Q: The target is a DUF3221 domain-containing protein from Bacillaceae, possibly just one domain of it: MFMLTGCSFSQGEAIESIKGEIEKVDAEDHSVLVGCSDDMHLKKEDKDNLIQYLCTVNVSEETSVINEKTGERLSFSNLNVGQLVKVMLTRPQEVNKNQETRVMTAKEIIAY

The starting design is a 72-residue minibinder: NNYEPFNLKALAPNGELVSLRVYKVSEKEAEKIAKILKKKGLPFKARMDSEGRAFVIAPEKTQKEVEKILKQ

In silico complex, binder last:
């Protein structure tokens, strides 16, 4: 097994969490759409763009949902459009303009 | 034209329901609209979904300008 140190990929853009507003709740798919542009490594020309990128966040039965103010555990049904959340990912991943990178699973959701 | 804009209501931070109109557009169109609206100081939001589509979401005061741009 070889590790090639000469490969300076943009792989250093892997993130462990996103923070943004819930734009949509999909009860059938057990998922939420969360704005994630601020957590992406966008080029400067794309960062000045008012287009916001949405991340699909899958909420599993193992996902803990916590009220930030009280520390209380919540359920998926307590997630609402407009709510600010921090989503801890089950695994670090690159998140970019490629739509396939904007699908993820939550380990923990902190609702503000 | 084949645009099918739709209306939705959203809850503002002060608890009021506001009327928004959502325009499904290409990414290129959304960038053009955003540039013009930003220059004019008109409120709006633009969203890129996970399917490669863009949406321009405009309150009433902005809707006329968006529709003007799309008519061009």
């Amino acid at each position: 097994m070889f590790m090639l140190t000469g490969c300076s990929f943009s792989q250093g853009e892997a993130i462990e969490s996103i923070k943004g507003e819930i734009e949509k709740v999909d009860a059938e798919d057990h998922s939420v759409l969360v704005g994630c542009s601020d957590d992406m490594h966008l080029k400067k020309e794309d960062k000045d763009n008012l287009i916001q990128y949405l991340c699909t966040v899958n909420v599993s039965e193992e996902t803990s949902v916590i009220n930030e103010k009280t520390g209380e555990r919540l359920s998926f049904s307590n997630l609402n459009v407009g709510q600010l959340v921090k989503v801890m990912l089950t695994r670090p991943q690159e998140v970019n303009k490629n739509q396939e990178t904007r699908v993820m699973t939550a380990k923990e959701i902190i609702a503000y | 034209n084949n645009y099918e804009p739709f209306n939705l209501k959203a809850l503002a931070p002060n608890g009021e329901l506001v009327s928004l109109r959502v325009y499904k557009v290409s990414e290129k169109e959304a960038e053009k609209i955003a540039k013009i609206l930003k220059k004019k100081g008109l409120p709006f939001k633009a969203r890129m979904d996970s399917e490669g589509r863009a949406f321009v979401i405009a309150p009433e005061k902005t809707q006329k300008e968006v529709e003007k741009i799309l008519k061009q």

How does it sit on the target?

A: It has no reliably predicted position. All structures and outcomes here are computed, and none has been measured in an experiment.

Q: What does F44W do in the first round?

A: It scores below the starting design, which remains the parent. This binder loop position gets a larger aromatic ring, but neither version docks convincingly, so no contact explains the drop.

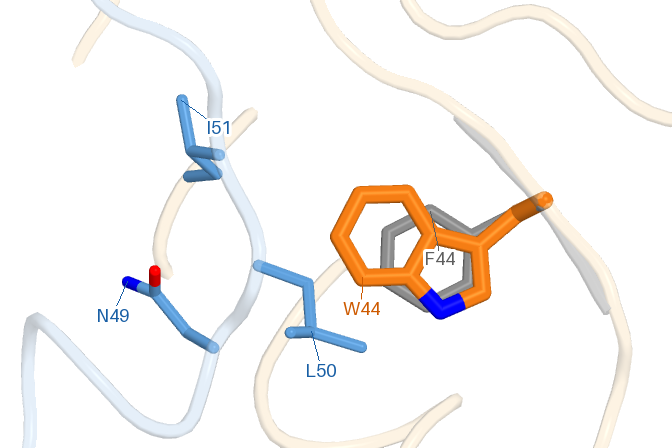
F44W near target Asn49, Leu50 and Ile51, with the old binder laid onto the new pose; old side chains are gray, new ones orange and target residues blue. Only one of the repeated predictions is pictured each time, with dashes for its possible hydrogen bonds; the text goes by what most predictions agree on, which may be fewer bonds.

Q: And S19T+E31Y+R47F?

A: It scores about level with the parent and is set aside. The mutations fall in a loop, the first helix and the second strand, and the binder's placement stays uncertain.

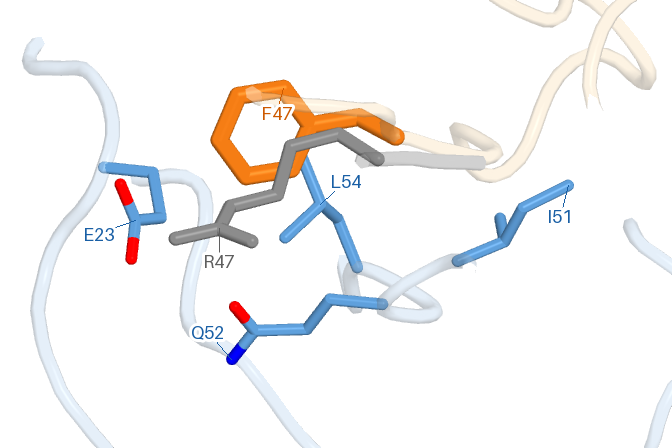
R47F with target Glu23, Ile51, Gln52 and Leu54.

Q: What about P5F?

A: The modelled interface improves, and this becomes the parent. Binder Phe5 makes no steady target contact, so the gain may be indirect, perhaps because removing proline frees the loop's backbone.

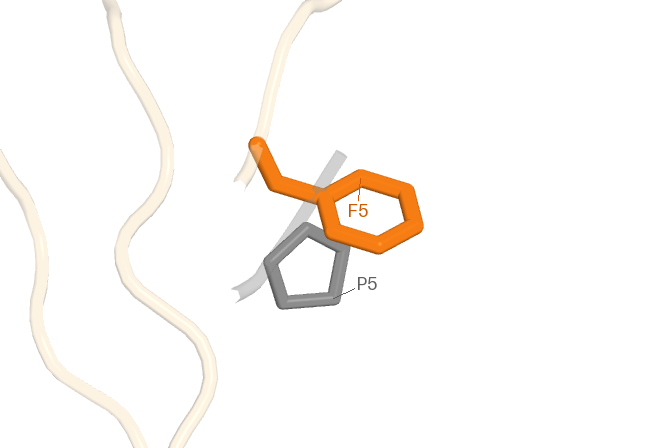
P5F, with no target residue close enough to draw.

Q: How does K38L fare?

A: Predicted affinity is essentially unchanged, so the parent stays. In the binder's first helix, Lys38 grazes target Asp48 and Leu50, whereas leucine rests against Asn49 and Leu50. The closer packing brings no evident benefit.

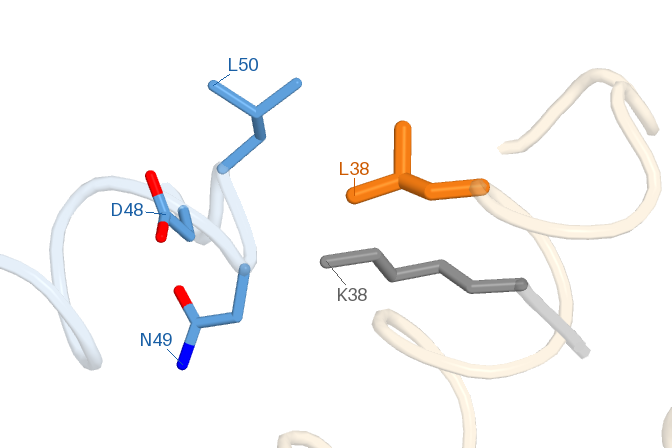
K38L with target Asp48, Asn49 and Leu50.

Q: What happens with R47V?

A: Predicted affinity rises, and the mutation is kept. Arg47, on the binder's second strand, lies against target Glu23, Gln52 and Leu54 and forms a salt bridge with Glu23. Valine retains only Leu54, and the pose shifts.

Binder Lys45 gains a salt bridge to target Glu21, Ala10 meets target Val81, and Ala34 moves from target Ile51 to Leu50. Binder Phe44 and Ala46 lose their contacts with Leu50. A compact, strand-favoring side chain may let the binder settle better overall.

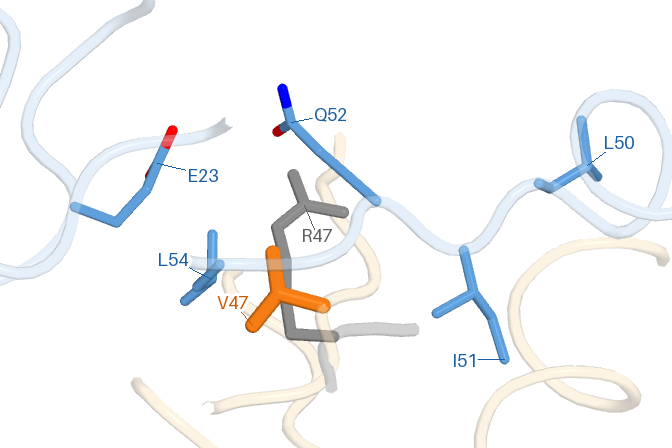
R47V with target Glu23, Leu50, Ile51, Gln52 and Leu54.

Q: What about L8V+L11F+E31K?

A: This is expected to be a weaker binder than the parent and is dropped. Shortening binder Leu8 removes its packing on target Val81. Phe11 keeps the backbone hydrogen bond to Val81 and adds contact with target Asn80, while Lys31 lies on target Ile51 as glutamate does. The lost packing could matter, but the mutations are not separated.

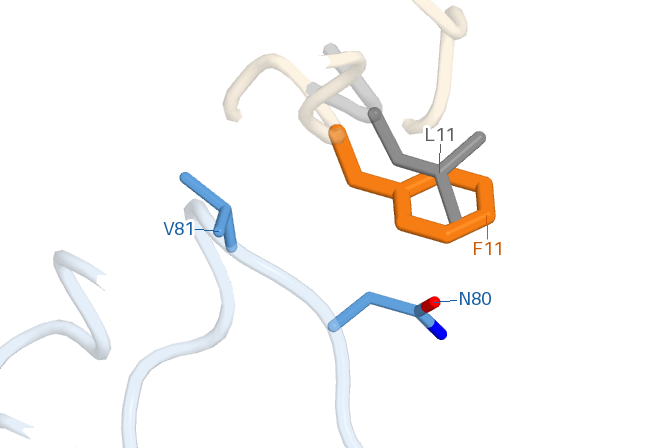
L11F with target Asn80 and Val81.

Q: And S50D?

A: The modelled interface deteriorates, so serine stays. Binder Ser50, in a loop, hydrogen-bonds to target Thr56 and packs against Arg102. Aspartate still bonds to Thr56 but trades Arg102 for target Leu33. A charge beside that hydrophobic side chain may be costly.

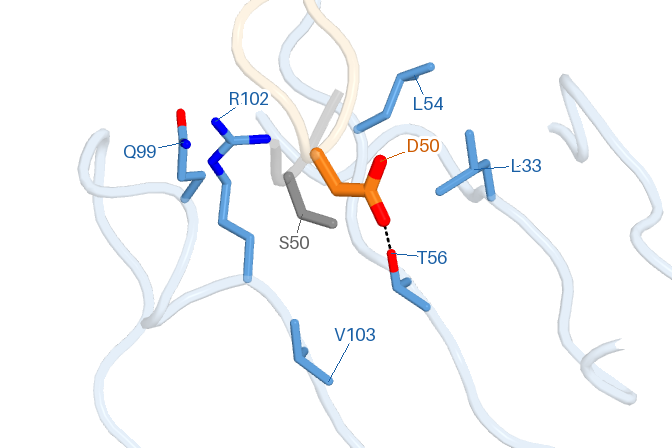
S50D with target Leu33, Thr56 and Arg102 among the residues drawn.

Q: What does G52Y do?

A: It scores far below the parent. Gly52, on the binder's third strand, just brushes target Gln99, and with tyrosine the complex has no dependable pose. There may be no room for a ring, or the backbone may need glycine's flexibility.

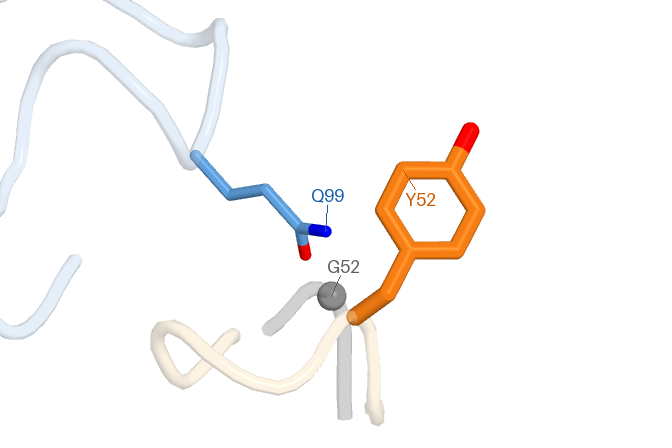
G52Y with target Gln99.

Q: How about E31F+V47Y+D49L?

A: Predicted affinity falls, and none of these is kept. Binder Phe31 adds target Asn49 to its Ile51 contact. Tyr47 spreads from target Leu54 across Glu23, Gln52 and Tyr53, hydrogen-bonding to Glu23, and Leu49 preserves the backbone bond to target Arg102.

Binder Ala30 and Met48 also reach target Ile51. However, Met48 loses its backbone pairing with target Leu54, and Ser50 loses Thr56 and Arg102. Those losses may outweigh the new packing, though no single mutation can be blamed.

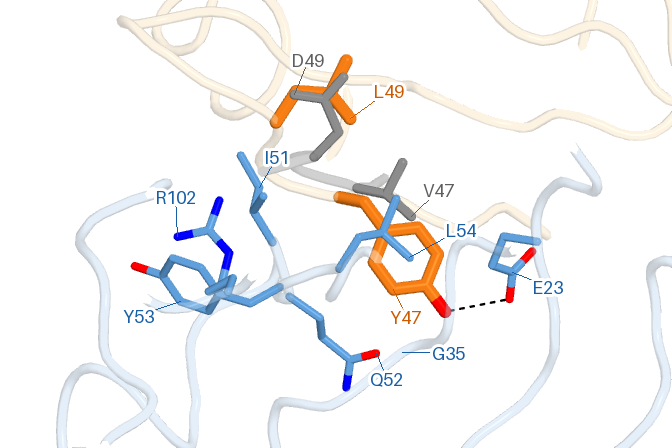
V47Y and D49L with target Glu23, Gln52, Tyr53, Leu54 and Arg102.

Q: What comes of E31D?

A: The modelled interface holds steady, and the parent is retained. The shorter side chain only skims target Asn49 and Ile51, while binder Ala30 picks up packing on Ile51, possibly compensating.

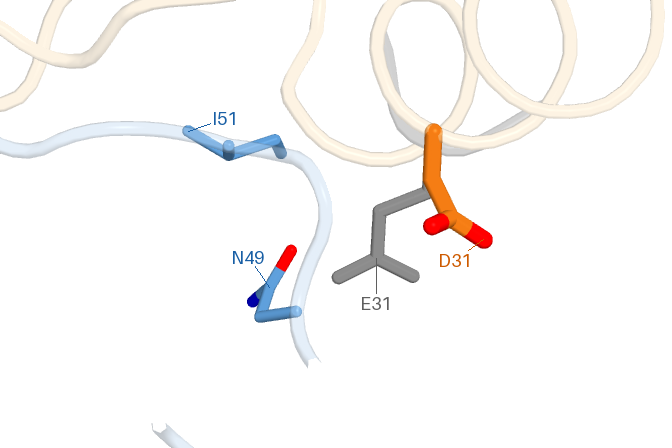
E31D with target Asn49 and Ile51.

Q: And M48E+D49N+G52L?

A: A much weaker binder is expected, so the parent stands. In the parent, Met48 pairs its backbone with target Gln52 and Leu54 and packs on Tyr53, and the backbones of Met48 and Asp49 both bond to target Arg102. The variant has no trustworthy placement. It puts a charge in a hydrophobic spot and again gives binder position 52 a bulky side chain, and either could be responsible.

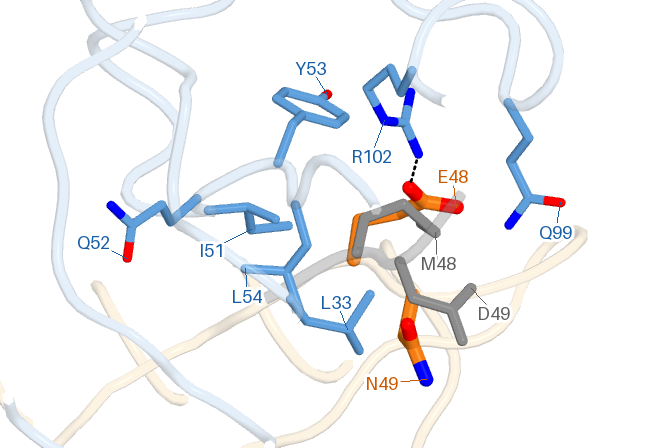
M48E and D49N with target Gln52, Tyr53, Leu54 and Arg102 among the residues drawn.

Q: What about A10S?

A: It scores above the parent and replaces it. Both alanine and serine in this binder loop rest on target Val81, so the contacts leave the gain unexplained.

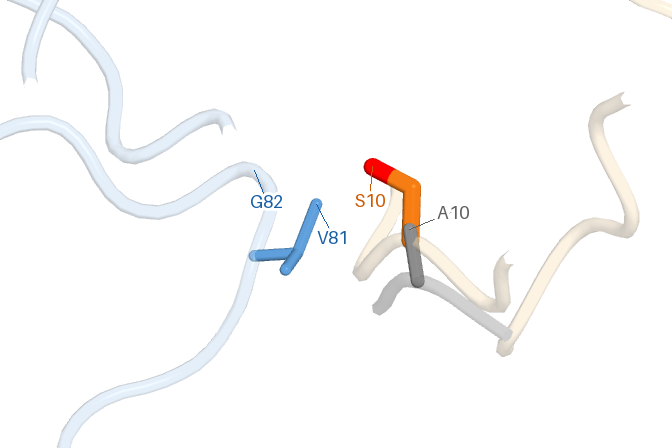
A10S with target Val81 and Gly82.

Q: How does K9Y fare?

A: Predicted affinity falls, and lysine stays. Binder Lys9 lightly touches target Val81, while tyrosine finds no lasting partner. A flexible, charged side chain may suit this loop better than a ring.

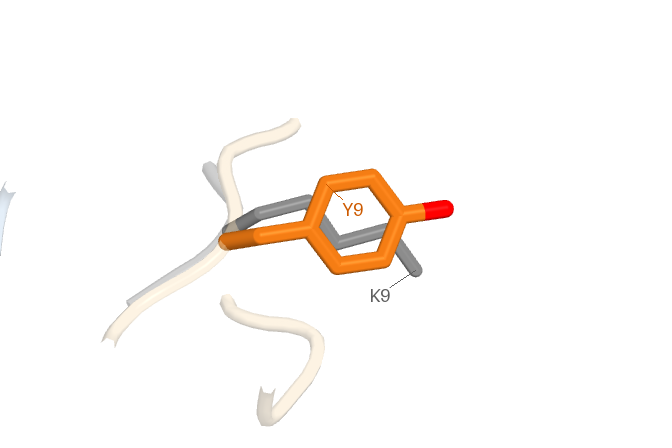
K9Y, with no target residue near enough to draw.

Q: And L8Y?

A: The modelled interface deteriorates, so leucine is retained. Binder Tyr8 keeps the packing on target Val81 and adds Lys24. That does not explain the decline, but it shows that an extra contact need not help.

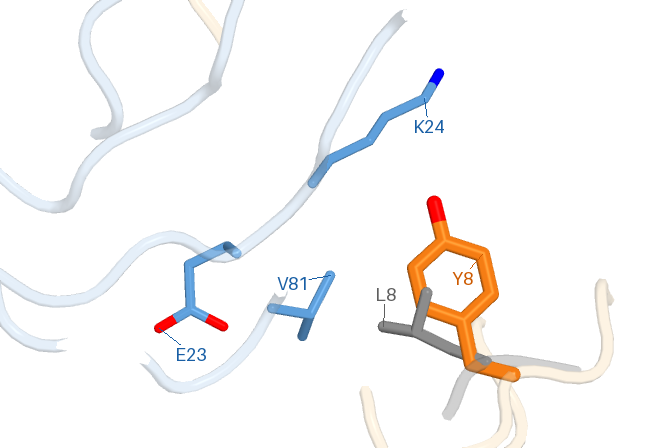
L8Y with target Glu23, Lys24 and Val81.

Q: What happens with N14G+E31Y+M48F?

A: This is expected to be a stronger binder and becomes the parent. Binder position 14 has no steady target contact before or after. Tyr31 covers target Leu50 as well as Ile51. Phe48 keeps the backbone pairing with target Gln52 and Leu54 and packs on Ile51 as well as Tyr53, though the bond to Arg102 goes.

The pose shifts too. Binder Phe6 gains backbone pairing with target Glu23 and packing on Leu54, and Asn7 hydrogen-bonds to target Glu21. Binder Leu8 leaves Val81, and Lys45 gives up its Glu21 salt bridge and its packing on Glu23.

The rings plausibly suit the hydrophobic patch, but no mutation earns the credit alone. Earlier combinations with an aromatic residue at binder position 31 bring no gain.

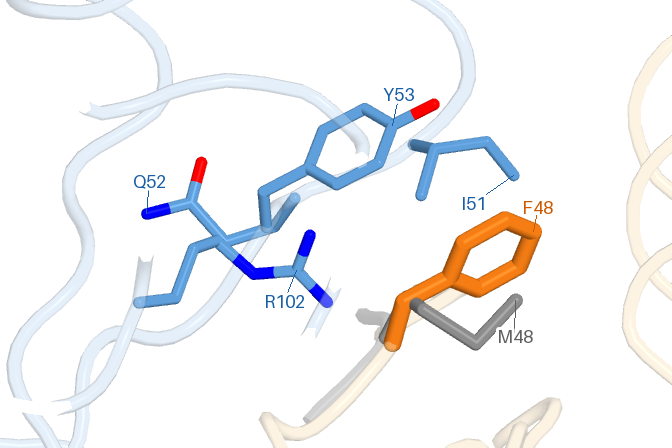
M48F with target Ile51, Gln52, Tyr53 and Arg102.

Q: What does K45A do?

A: Predicted affinity falls sharply, and the mutation is rejected. In the parent, Lys45 on the binder's second strand forms a salt bridge with target Glu23. Alanine cannot, and the pose becomes uncertain, suggesting that this charge pair helps anchor the binder.

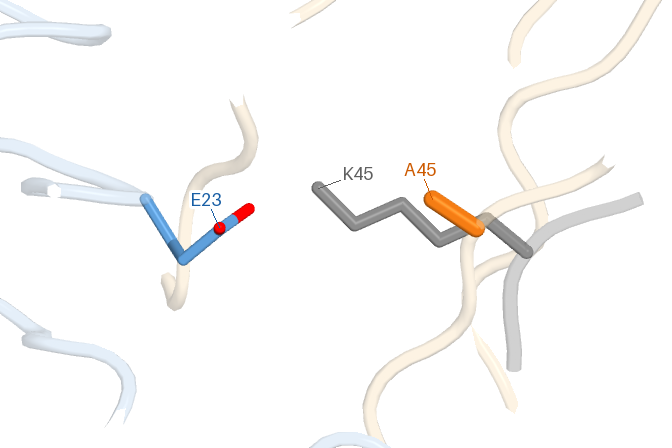
K45A with target Glu23, the variant laid onto the earlier design's pose.

Q: Which design is best overall?

A: The one carrying P5F+A10S+N14G+E31Y+R47V+M48F. It scores far above the start and has a confidently predicted interface. Its sequence is: NNYEFFNLKSLAPGGELVSLRVYKVSEKEAYKIAKILKKKGLPFKAVFDSEGRAFVIAPEKTQKEVEKILKQ

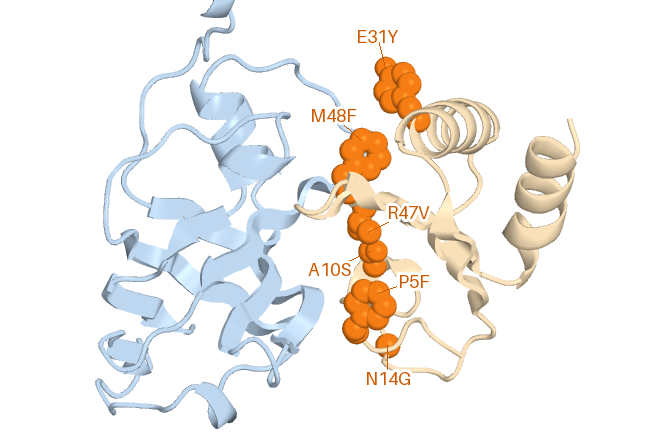
The final complex, with the target pale blue, the binder pale orange and side chains that differ from the start as orange spheres.

Q: So what does this target want from a binder?

A: The predictions favor a strand that pairs with the target's backbone at Gln52 and Leu54, here through binder Ala46 and Phe48. Around it, they favor compact Val47 against target Leu54 and hydrophobic packing on target Leu50, Ile51 and Tyr53. Binder Phe48 and Tyr31 supply much of that packing, with Ala34, Lys35 and Lys38 also lying on Leu50.

On one flank, the target's acidic residues call for positive charges and hydrogen-bond donors. Binder Lys45 pairs with Glu23 and Lys9 with Glu21, while Asn7 bonds to both. Nearby, binder Phe6 pairs with the backbone of Glu23, and Phe5 now rests on target Lys24.

On the other flank, small residues are favored: binder Ser50 bonds to target Thr56, and the backbone of Gly52 to target Gln99. The backbone of binder Asp49 holds target Arg102.

The predictions argue against removing binder Lys45, putting bulk at position 52, aspartate at 50 or tyrosine at 8 or 9. They also caution against added packing that costs backbone pairing.